# Side-chain swaps in a minibinder against a 4'-phosphopantetheinyl transferase domain

The target was a 4'-phosphopantetheinyl transferase domain-containing protein from Debaryomycetaceae.

Target sequence: MNKYGLVLGIGADILQSTRIARLLTKSPSFVSKFSKRILHPTYEYPKLEKLAQSQQVQYLSGAWCAKEAVFKTLDLPDQKQFEFKSWYRYYDSNGKPYIKNDMYKHSDEEFHLSISHDDSIVMATVLRQKIINV

Starting binder: SDLSEEEREERRKDLEDFAHITKREFIVRLRKYFGRDALGNLDKLDPAKVELTAEDREFFEDMAEEGKRLEEEAGVTNPMTDAFIRVNEILAAQ

Predicted structure:
């Protein structure tokens, strides 16, 4: 049985993590509220709370970029239902990264994720695929 | 007291960082209620029978307040703050 993927969309986002670092320093309340709006309450927010401040900046930047990239892959009906905190990063048994939403209605789709860092630059790329068994 | 040129530039950068970070979140939440073309046509939005979640209502309100504070500190305006304020005005007309 052959398995292949039909590309349904690609999304990318890039951010200077220093933008988040500056806001965290100058407006901690803003960043706290931002984090709660953006991060998955079960799989992400508790992890953020355990990180040192410099690690928090990278964690938030990566999550933000990844979710922005997901949004850009979606068709309009799914964009209308989009909530940042419903999505979370997931790794398979081989350590390959994906991004998932347990409430996402299309069970035959996969969202492949790649995040890269260089100094303060964070980039995320998401490939949305429909999985077809032939 | 008077701000140095360096301090004024720092305040302008804070406002720009705010606008950059909040813009995508604004677009996502705006489209949720007002559709794809809403950002380009804020003055023509139809608020008929739209019921925002508590989180989305708080988002629009909080960002307008924070944006105004940052504008006052920077001494300049920013289109994202104007957009947040306009959305709140439209919603209040319901």
């Amino acid at each position: 049985m052959n398995k292949y993927g039909l590309v349904l969309g690609i999304g990318a986002d890039i951010l200077q993590s220093t933008r988040i670092a500056r806001l965290l320093t100058k407006s901690p309340s803003f960043v706290s509220k931002f984090s709660k709006r953006i991060l998955h309450p079960t799989y992400e927010y508790p992890k953020l709370e355990k990180l040192a401040q410099s690690q928090q900046v990278q964690y938030l930047s990566g999550a933000w970029c990844a979710k922005e990239a997901v949004f850009k892959t979606l068709d309009l009906p799914d964009q209308k239902q989009f909530e940042f905190k419903s999505w979370y990063r997931y790794y398979d048994s081989n350590g390959k990264p994906y991004i998932k939403n347990d409430m996402y209605k299309h069970s035959d789709e996969e969202f492949h994720l790649s995040i890269s860092h260089d100094d303060s630059i964070v980039m995320a790329t998401v490939l949305r695929q429909k999985i077809i068994n032939v | 007291s008077d701000l140095s040129e360096e301090e004024r530039e720092e305040r302008r950068k804070d406002l720009e960082d705010f606008a950059h970070i909040t813009k995508r979140e604004f677009i996502v939440r705006l489209r949720k209620y007002f559709g794809r073309d809403a950002l380009g046509n804020l003055d023509k939005l139809d608020p008929a029978k739209v019921e925002l979640t508590a989180e989305d209502r708080e988002f629009f309100e909080d960002m307008a307040e924070e944006g105004k504070r940052l504008e006052e500190e920077a001494g300049v305006t920013n289109p994202m703050t104007d957009a947040f304020i306009r959305v709140n005005e439209i919603l209040a007309a319901q």

The structures and binding effects described here, however plausible, were computed rather than measured.

## 1. I21->Y

Swapping I21->Y in the binder's first helix produced weaker predicted binding, so the starting design remained the current lead. Isoleucine had nestled among the target's R19, I20, L23 and F34. Tyrosine exchanged F34 for target W64, while binder E25 lost its own contact with W64. The large, polar-tipped ring probably fitted this mostly greasy pocket less well.

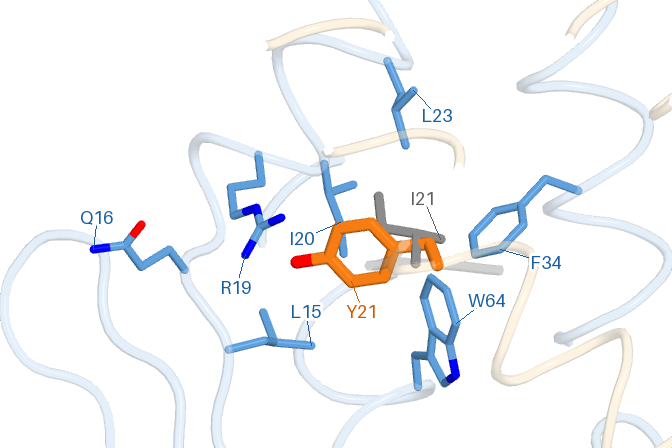
I21->Y, with the old side chain in gray, the new one in orange, and target residues including L23, F34 and W64 in blue. Only one of the repeated predictions is pictured each time, with dashes for its possible hydrogen bonds; the text counts only contacts that most of the models share.

## 2. R24->Y and V28->F

The R24->Y, V28->F form of the binder was predicted to grip less tightly than the current lead. Tyrosine reached target L15 but gave up arginine's salt bridge to target E68. Phenylalanine met the same target residues as valine: F71, F82 and F84. Either the lost charge pair or the extra bulk could have been responsible.

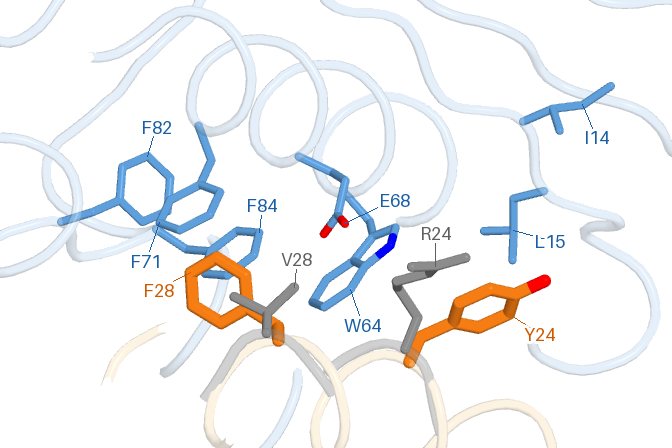
R24->Y and V28->F near target W64, E68, F71 and F82, with the old binder laid onto the new pose.

## 3. D17->A

The effect of D17->A on predicted binding was positive, and this design became the current lead. Aspartate had formed salt bridges with target R19 and R22. Alanine rested against both and also reached target L23, while binder E10 switched its salt bridge from target K26 to R22. Exposed salt bridges compete with water, so a snug nonpolar contact may have been worth more here.

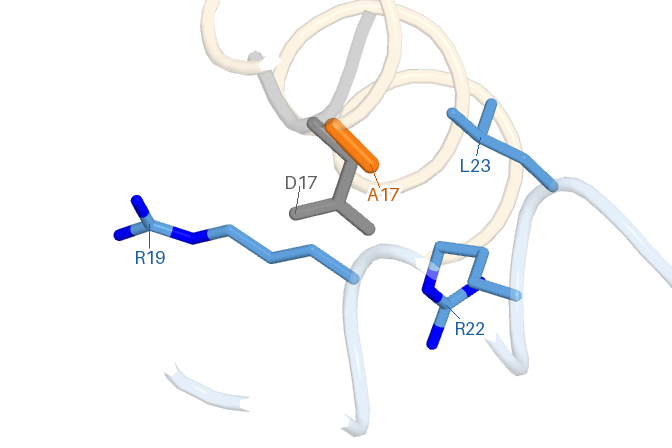
D17->A beside target R19, R22 and L23.

## 4. E10->W and R24->Y

Together, E10->W and R24->Y were computed to be affinity-reducing. Tryptophan leaned on target R22 but lacked glutamate's salt bridge and backbone hydrogen bond to it. In the current lead, binder R24 paired with target D13 and hydrogen-bonded to the backbone of target I14; tyrosine instead lay against target E68, F71 and K72. Both swaps traded polar bonds for ring packing, apparently a poor exchange overall.

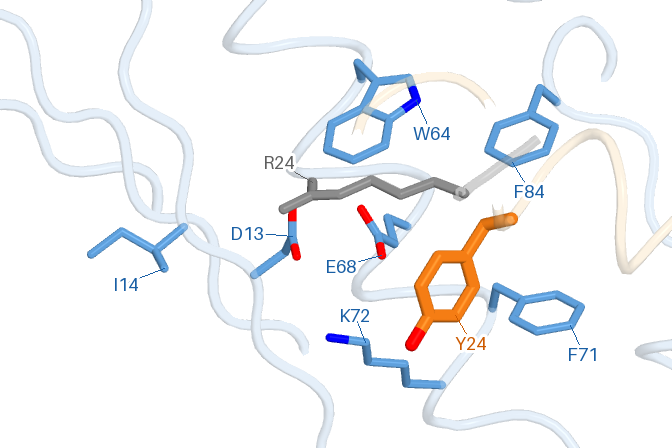
R24->Y among target D13, I14, E68, F71 and K72.

## 5. K32->V and D62->R

Combining K32->V with D62->R produced far weaker predicted binding. Valine lost lysine's salt bridge to target E83 and only grazed target K80. On the binder's second helix, arginine put a positive charge beside target K33, where aspartate had offered a negative partner. Each swap removed an attraction, so neither could be singled out.

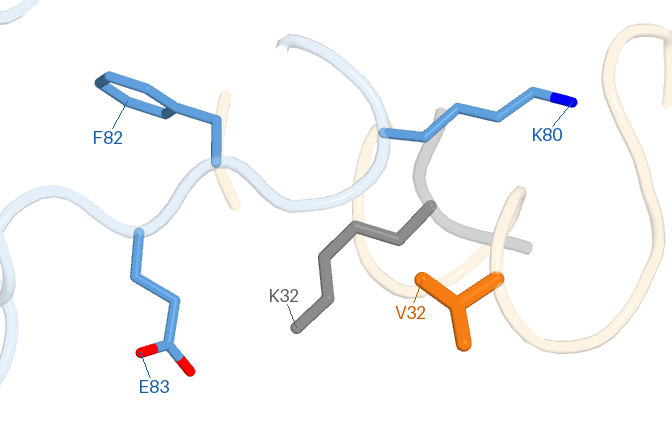
K32->V near target K80, F82 and E83.

## 6. D14->T

The D14->T binder was predicted to grip about as tightly as the current lead, which stayed in place. Threonine still touched target R22 and K26, though without aspartate's salt bridges to them. Those bridges seemed to have contributed little on balance.

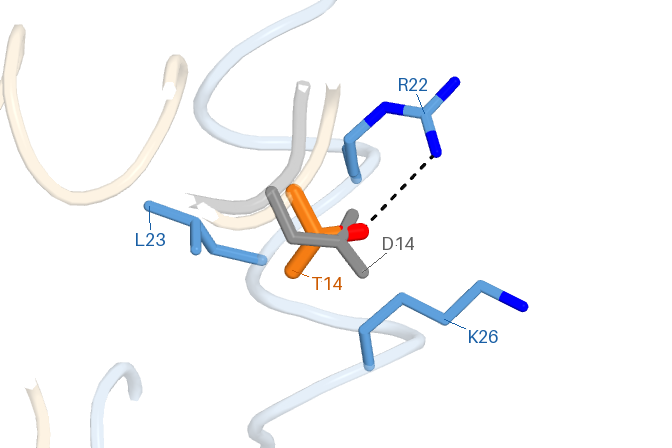
D14->T alongside target R22, L23 and K26.

## 7. R29->D and E66->Y

The joint effect of R29->D and E66->Y on modelled binding was negative. Aspartate turned a repulsion with target R37 into a salt bridge, and tyrosine replaced a hydrogen bond to target S27 with packing against S27 and F30. Binder T22 lost touch with target F30, but other contacts formed. Much of this looked favorable, and the contacts did not readily explain the result.

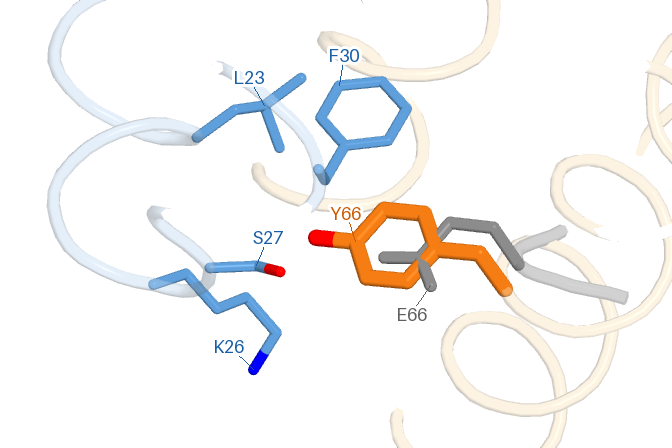
E66->Y near target K26, S27 and F30.

## 8. E55->L and F59->E

The E55->L and F59->E pair was predicted to be strongly affinity-reducing. The binder could no longer be placed reliably on the target, leaving only the old contacts as clues. Binder E55 had paired with target K85, and binder F59 had lain against target R37. Losing that bridge, the aromatic packing or both may have unsettled the second helix.

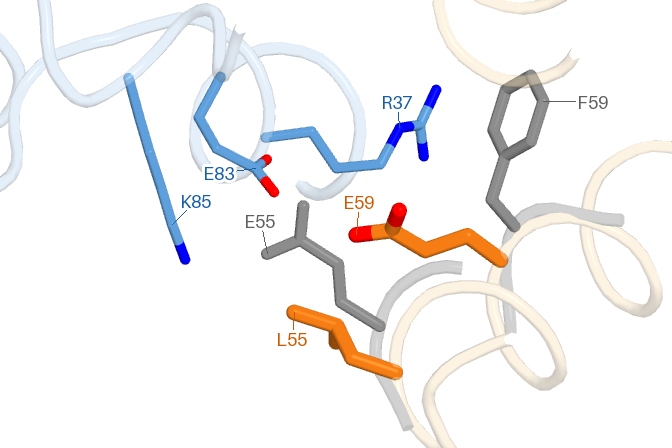
E55->L and F59->E laid onto the earlier design's pose, with target R37, E83 and K85.

## 9. R11->M and F59->K

Swapping R11->M and F59->K produced far weaker predicted binding, with no trustworthy bound arrangement. Methionine removed a positive charge from near target K26, which looked harmless. Lysine, however, replaced the ring beside target R37 with a like charge. This design and the previous one both pointed to binder F59 as important, although it was never changed alone.

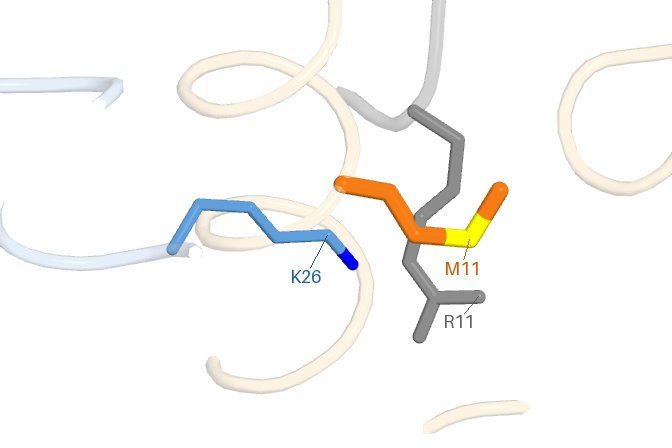
R11->M laid onto the earlier design's pose, next to target K26.

## 10. D14->E and K32->R

With D14->E and K32->R, the binder was expected to hold on about as tightly as before, and the current lead stood. Glutamate kept the salt bridge to target K26 but not to R22, and arginine preserved the one to target E83. Both swaps conserved charge, which probably explained the tolerance.

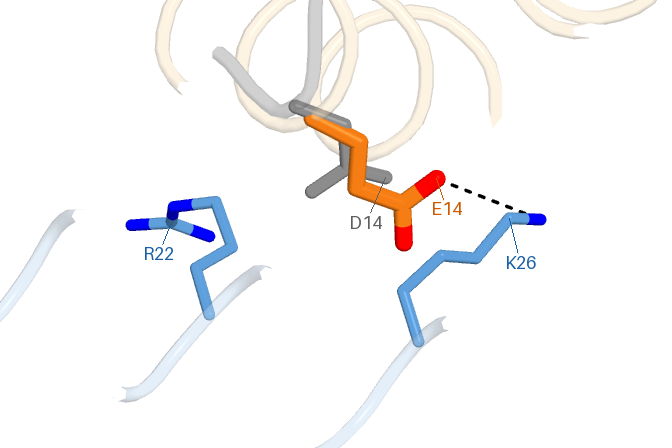
D14->E with target R22 and K26.

## 11. I21->W

The effect of I21->W on computed binding was strongly negative. Tryptophan kept isoleucine's target partners and added L15, I20 and W64. Elsewhere, though, binder A17 came away from target R19, binder R24 lost its hydrogen bond to target I14, and binder K32 lost its bridge to target E83. The bulky ring may have pried the helix out of position.

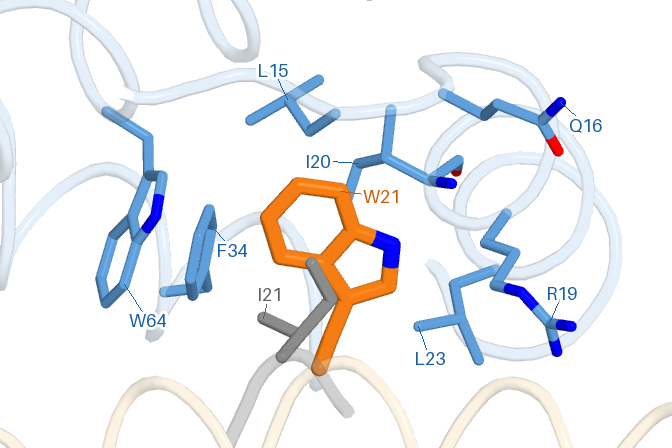
I21->W amid target L15, I20, L23, F34 and W64.

## 12. D14->T and M63->Y

D14->T with M63->Y was predicted to be affinity-enhancing, and both swaps entered the current lead. Threonine again touched target R22 and K26. Tyrosine kept methionine's contact with target F30 and extended to R37, while binder R24 settled against target F71 and F84. Since D14->T alone had been neutral, the gain probably came from the tyrosine or from the combination.

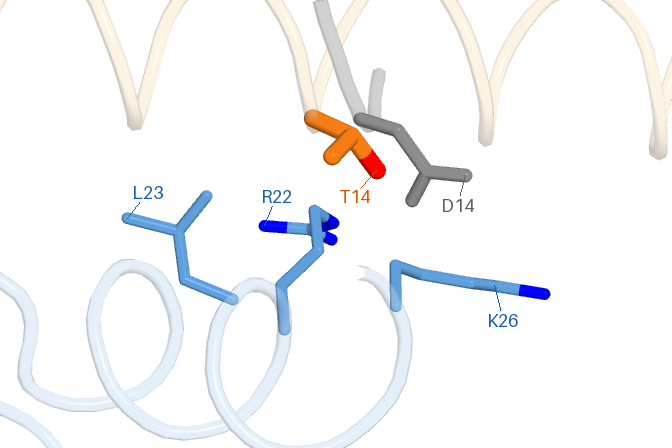
D14->T next to target R22, L23 and K26.

## 13. I21->F and V28->Q

Pairing I21->F with V28->Q produced weaker modelled binding. Phenylalanine retained isoleucine's packing partners and added target R19, but the backbone hydrogen bond to target W64 disappeared. Glutamine gave up valine's contact with target F71 and hydrogen-bonded to the backbone of target Q79. Crowding at the first site and lost hydrophobic contact at the second were both plausible causes.

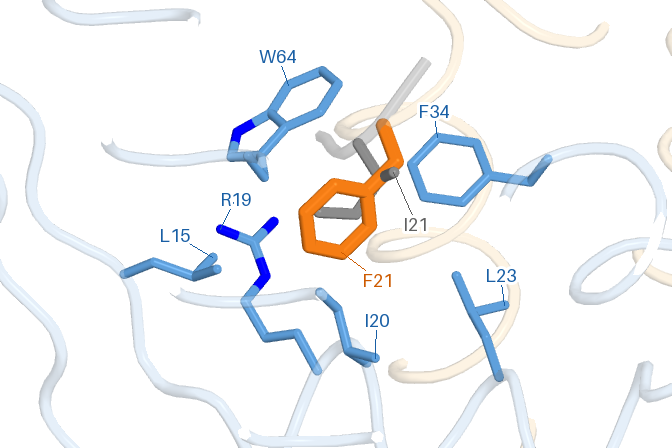
I21->F among target R19, L23, F34 and W64.

## 14. K32->E

The K32->E binder was predicted to grip far less tightly, and no dependable model of the complex emerged. In the current lead, lysine only brushed target K80, so direct contacts did not account for so large a drop. One possibility was repulsion from target E83, which had paired with a positive residue here in earlier designs.

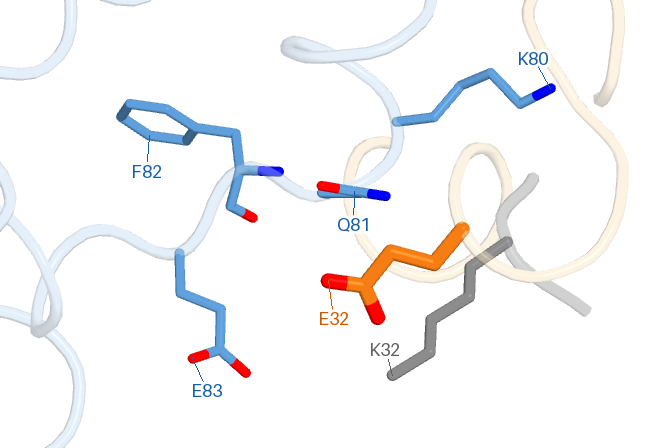
K32->E near target K80, Q81, F82 and E83.

## 15. V28->A and E55->D

The predicted effect of V28->A and E55->D on binding was sharply negative. Valine had touched target F71, whereas alanine found no consistent partner. Aspartate lost glutamate's salt bridge to target K85 and merely skimmed target R37. Both new side chains seemed too short for the old contacts, though their separate costs were unknown.

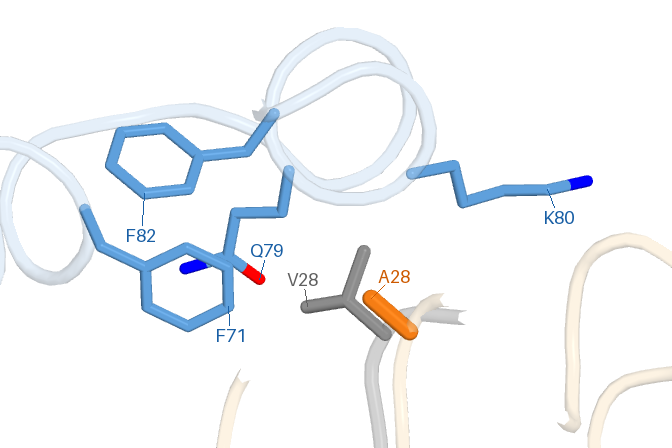
V28->A with target F71, Q79, K80 and F82.

## 16. R36->D and Y63->M

R36->D with Y63->M was computed to be affinity-enhancing, and this design became the current lead. In the binder's loop, arginine had lacked a stable partner, while aspartate formed a salt bridge with target K80. The restored methionine kept target F30 but let go of R37, and binder T22 and E25 gained contact with target F34.

This sequence differed from design 6 only by R36->D, and design 6 had merely matched an earlier lead. That made the aspartate the likely source of the gain.

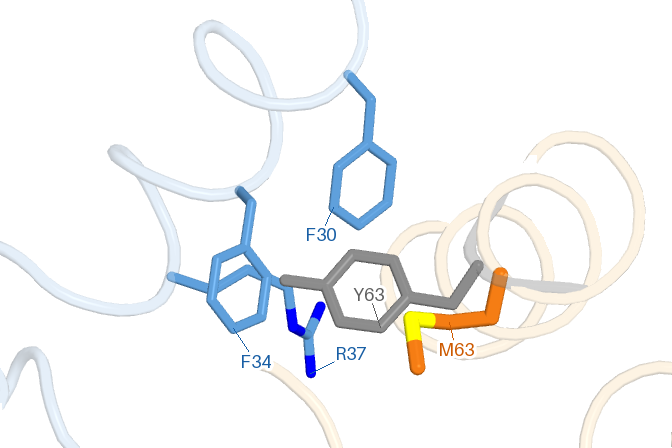
Y63->M beside target F30, F34 and R37.

## 17. I21->N

The I21->N swap produced weaker predicted binding. Asparagine kept the contact with target F34 and the backbone hydrogen bond to target W64, but no longer packed against target L15, I20, L23 or W64. A small polar amide probably left the pocket underfilled and was costly to pull out of water.

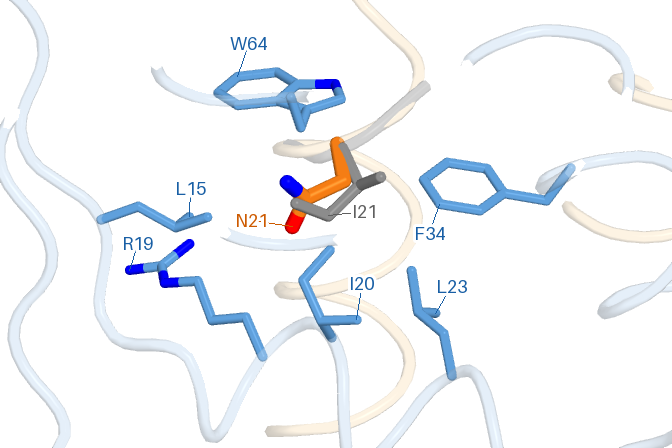
I21->N among target L15, I20, L23, F34 and W64.

## 18. F18->W and R24->D

The F18->W, R24->D form was predicted to grip far less tightly than the current lead. Tryptophan sat against target F30, as phenylalanine had. Aspartate lost arginine's salt bridge to target E68 and its packing with target F71 and F84, and placed a negative charge near target D13 and E68. Binder I21 also lost contact with target L15 and W64. Repulsion was a plausible cause, but the swaps were not tested separately.

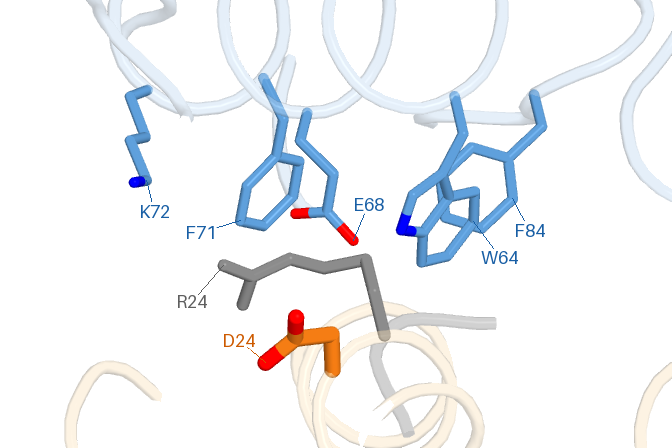
R24->D near target W64, E68, F71 and F84.

## The best design

Design 16 was the best overall, with far better predicted binding than the start. It carried D14->T, D17->A and R36->D, with binder position 63 back at its original methionine.

Final binder: SDLSEEEREERRKTLEAFAHITKREFIVRLRKYFGDDALGNLDKLDPAKVELTAEDREFFEDMAEEGKRLEEEAGVTNPMTDAFIRVNEILAAQ

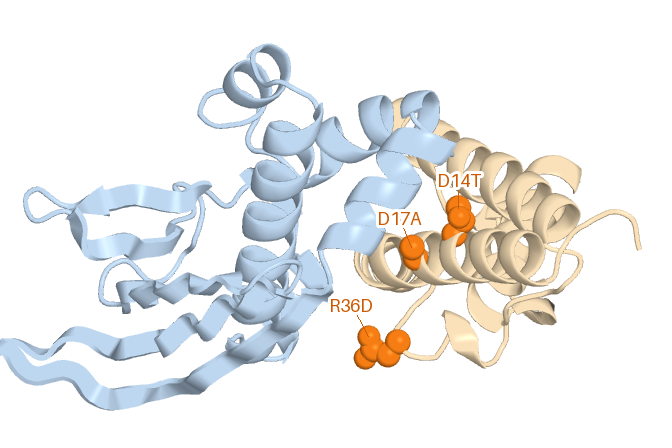
The whole final complex, with the target in pale blue, the binder in pale orange, and side chains that differ from the start as orange spheres.

## What this target wants from a binder

The predictions favored a first helix with medium-sized hydrophobic side chains at its center. Binder I21 suited the pocket formed by target L15, I20, L23, F34 and W64, and designs with aromatic rings or asparagine there all fared worse. Valine at binder position 28, facing target F71 and F82, also seemed preferable, though it was only changed alongside other swaps. At binder position 17, alanine beat aspartate.

The preferred charges depended on location: arginine at binder position 24 near target E68, lysine or arginine at 32, and aspartate at 36 opposite target K80. Binder position 14 was permissive, accepting aspartate, glutamate or threonine.

On the second helix, the favored designs kept binder F59 against target F34 and R37, methionine or tyrosine at 63 against target F30, and D62 beside target K33. The evidence for binder positions 24, 59 and 62 came only from paired swaps.

Above all, the predictions argued against overfilling the central pocket, putting an acid at binder position 32, and replacing an established charge pair with like charges. Extra contacts or salt bridges did not by themselves mean tighter predicted binding.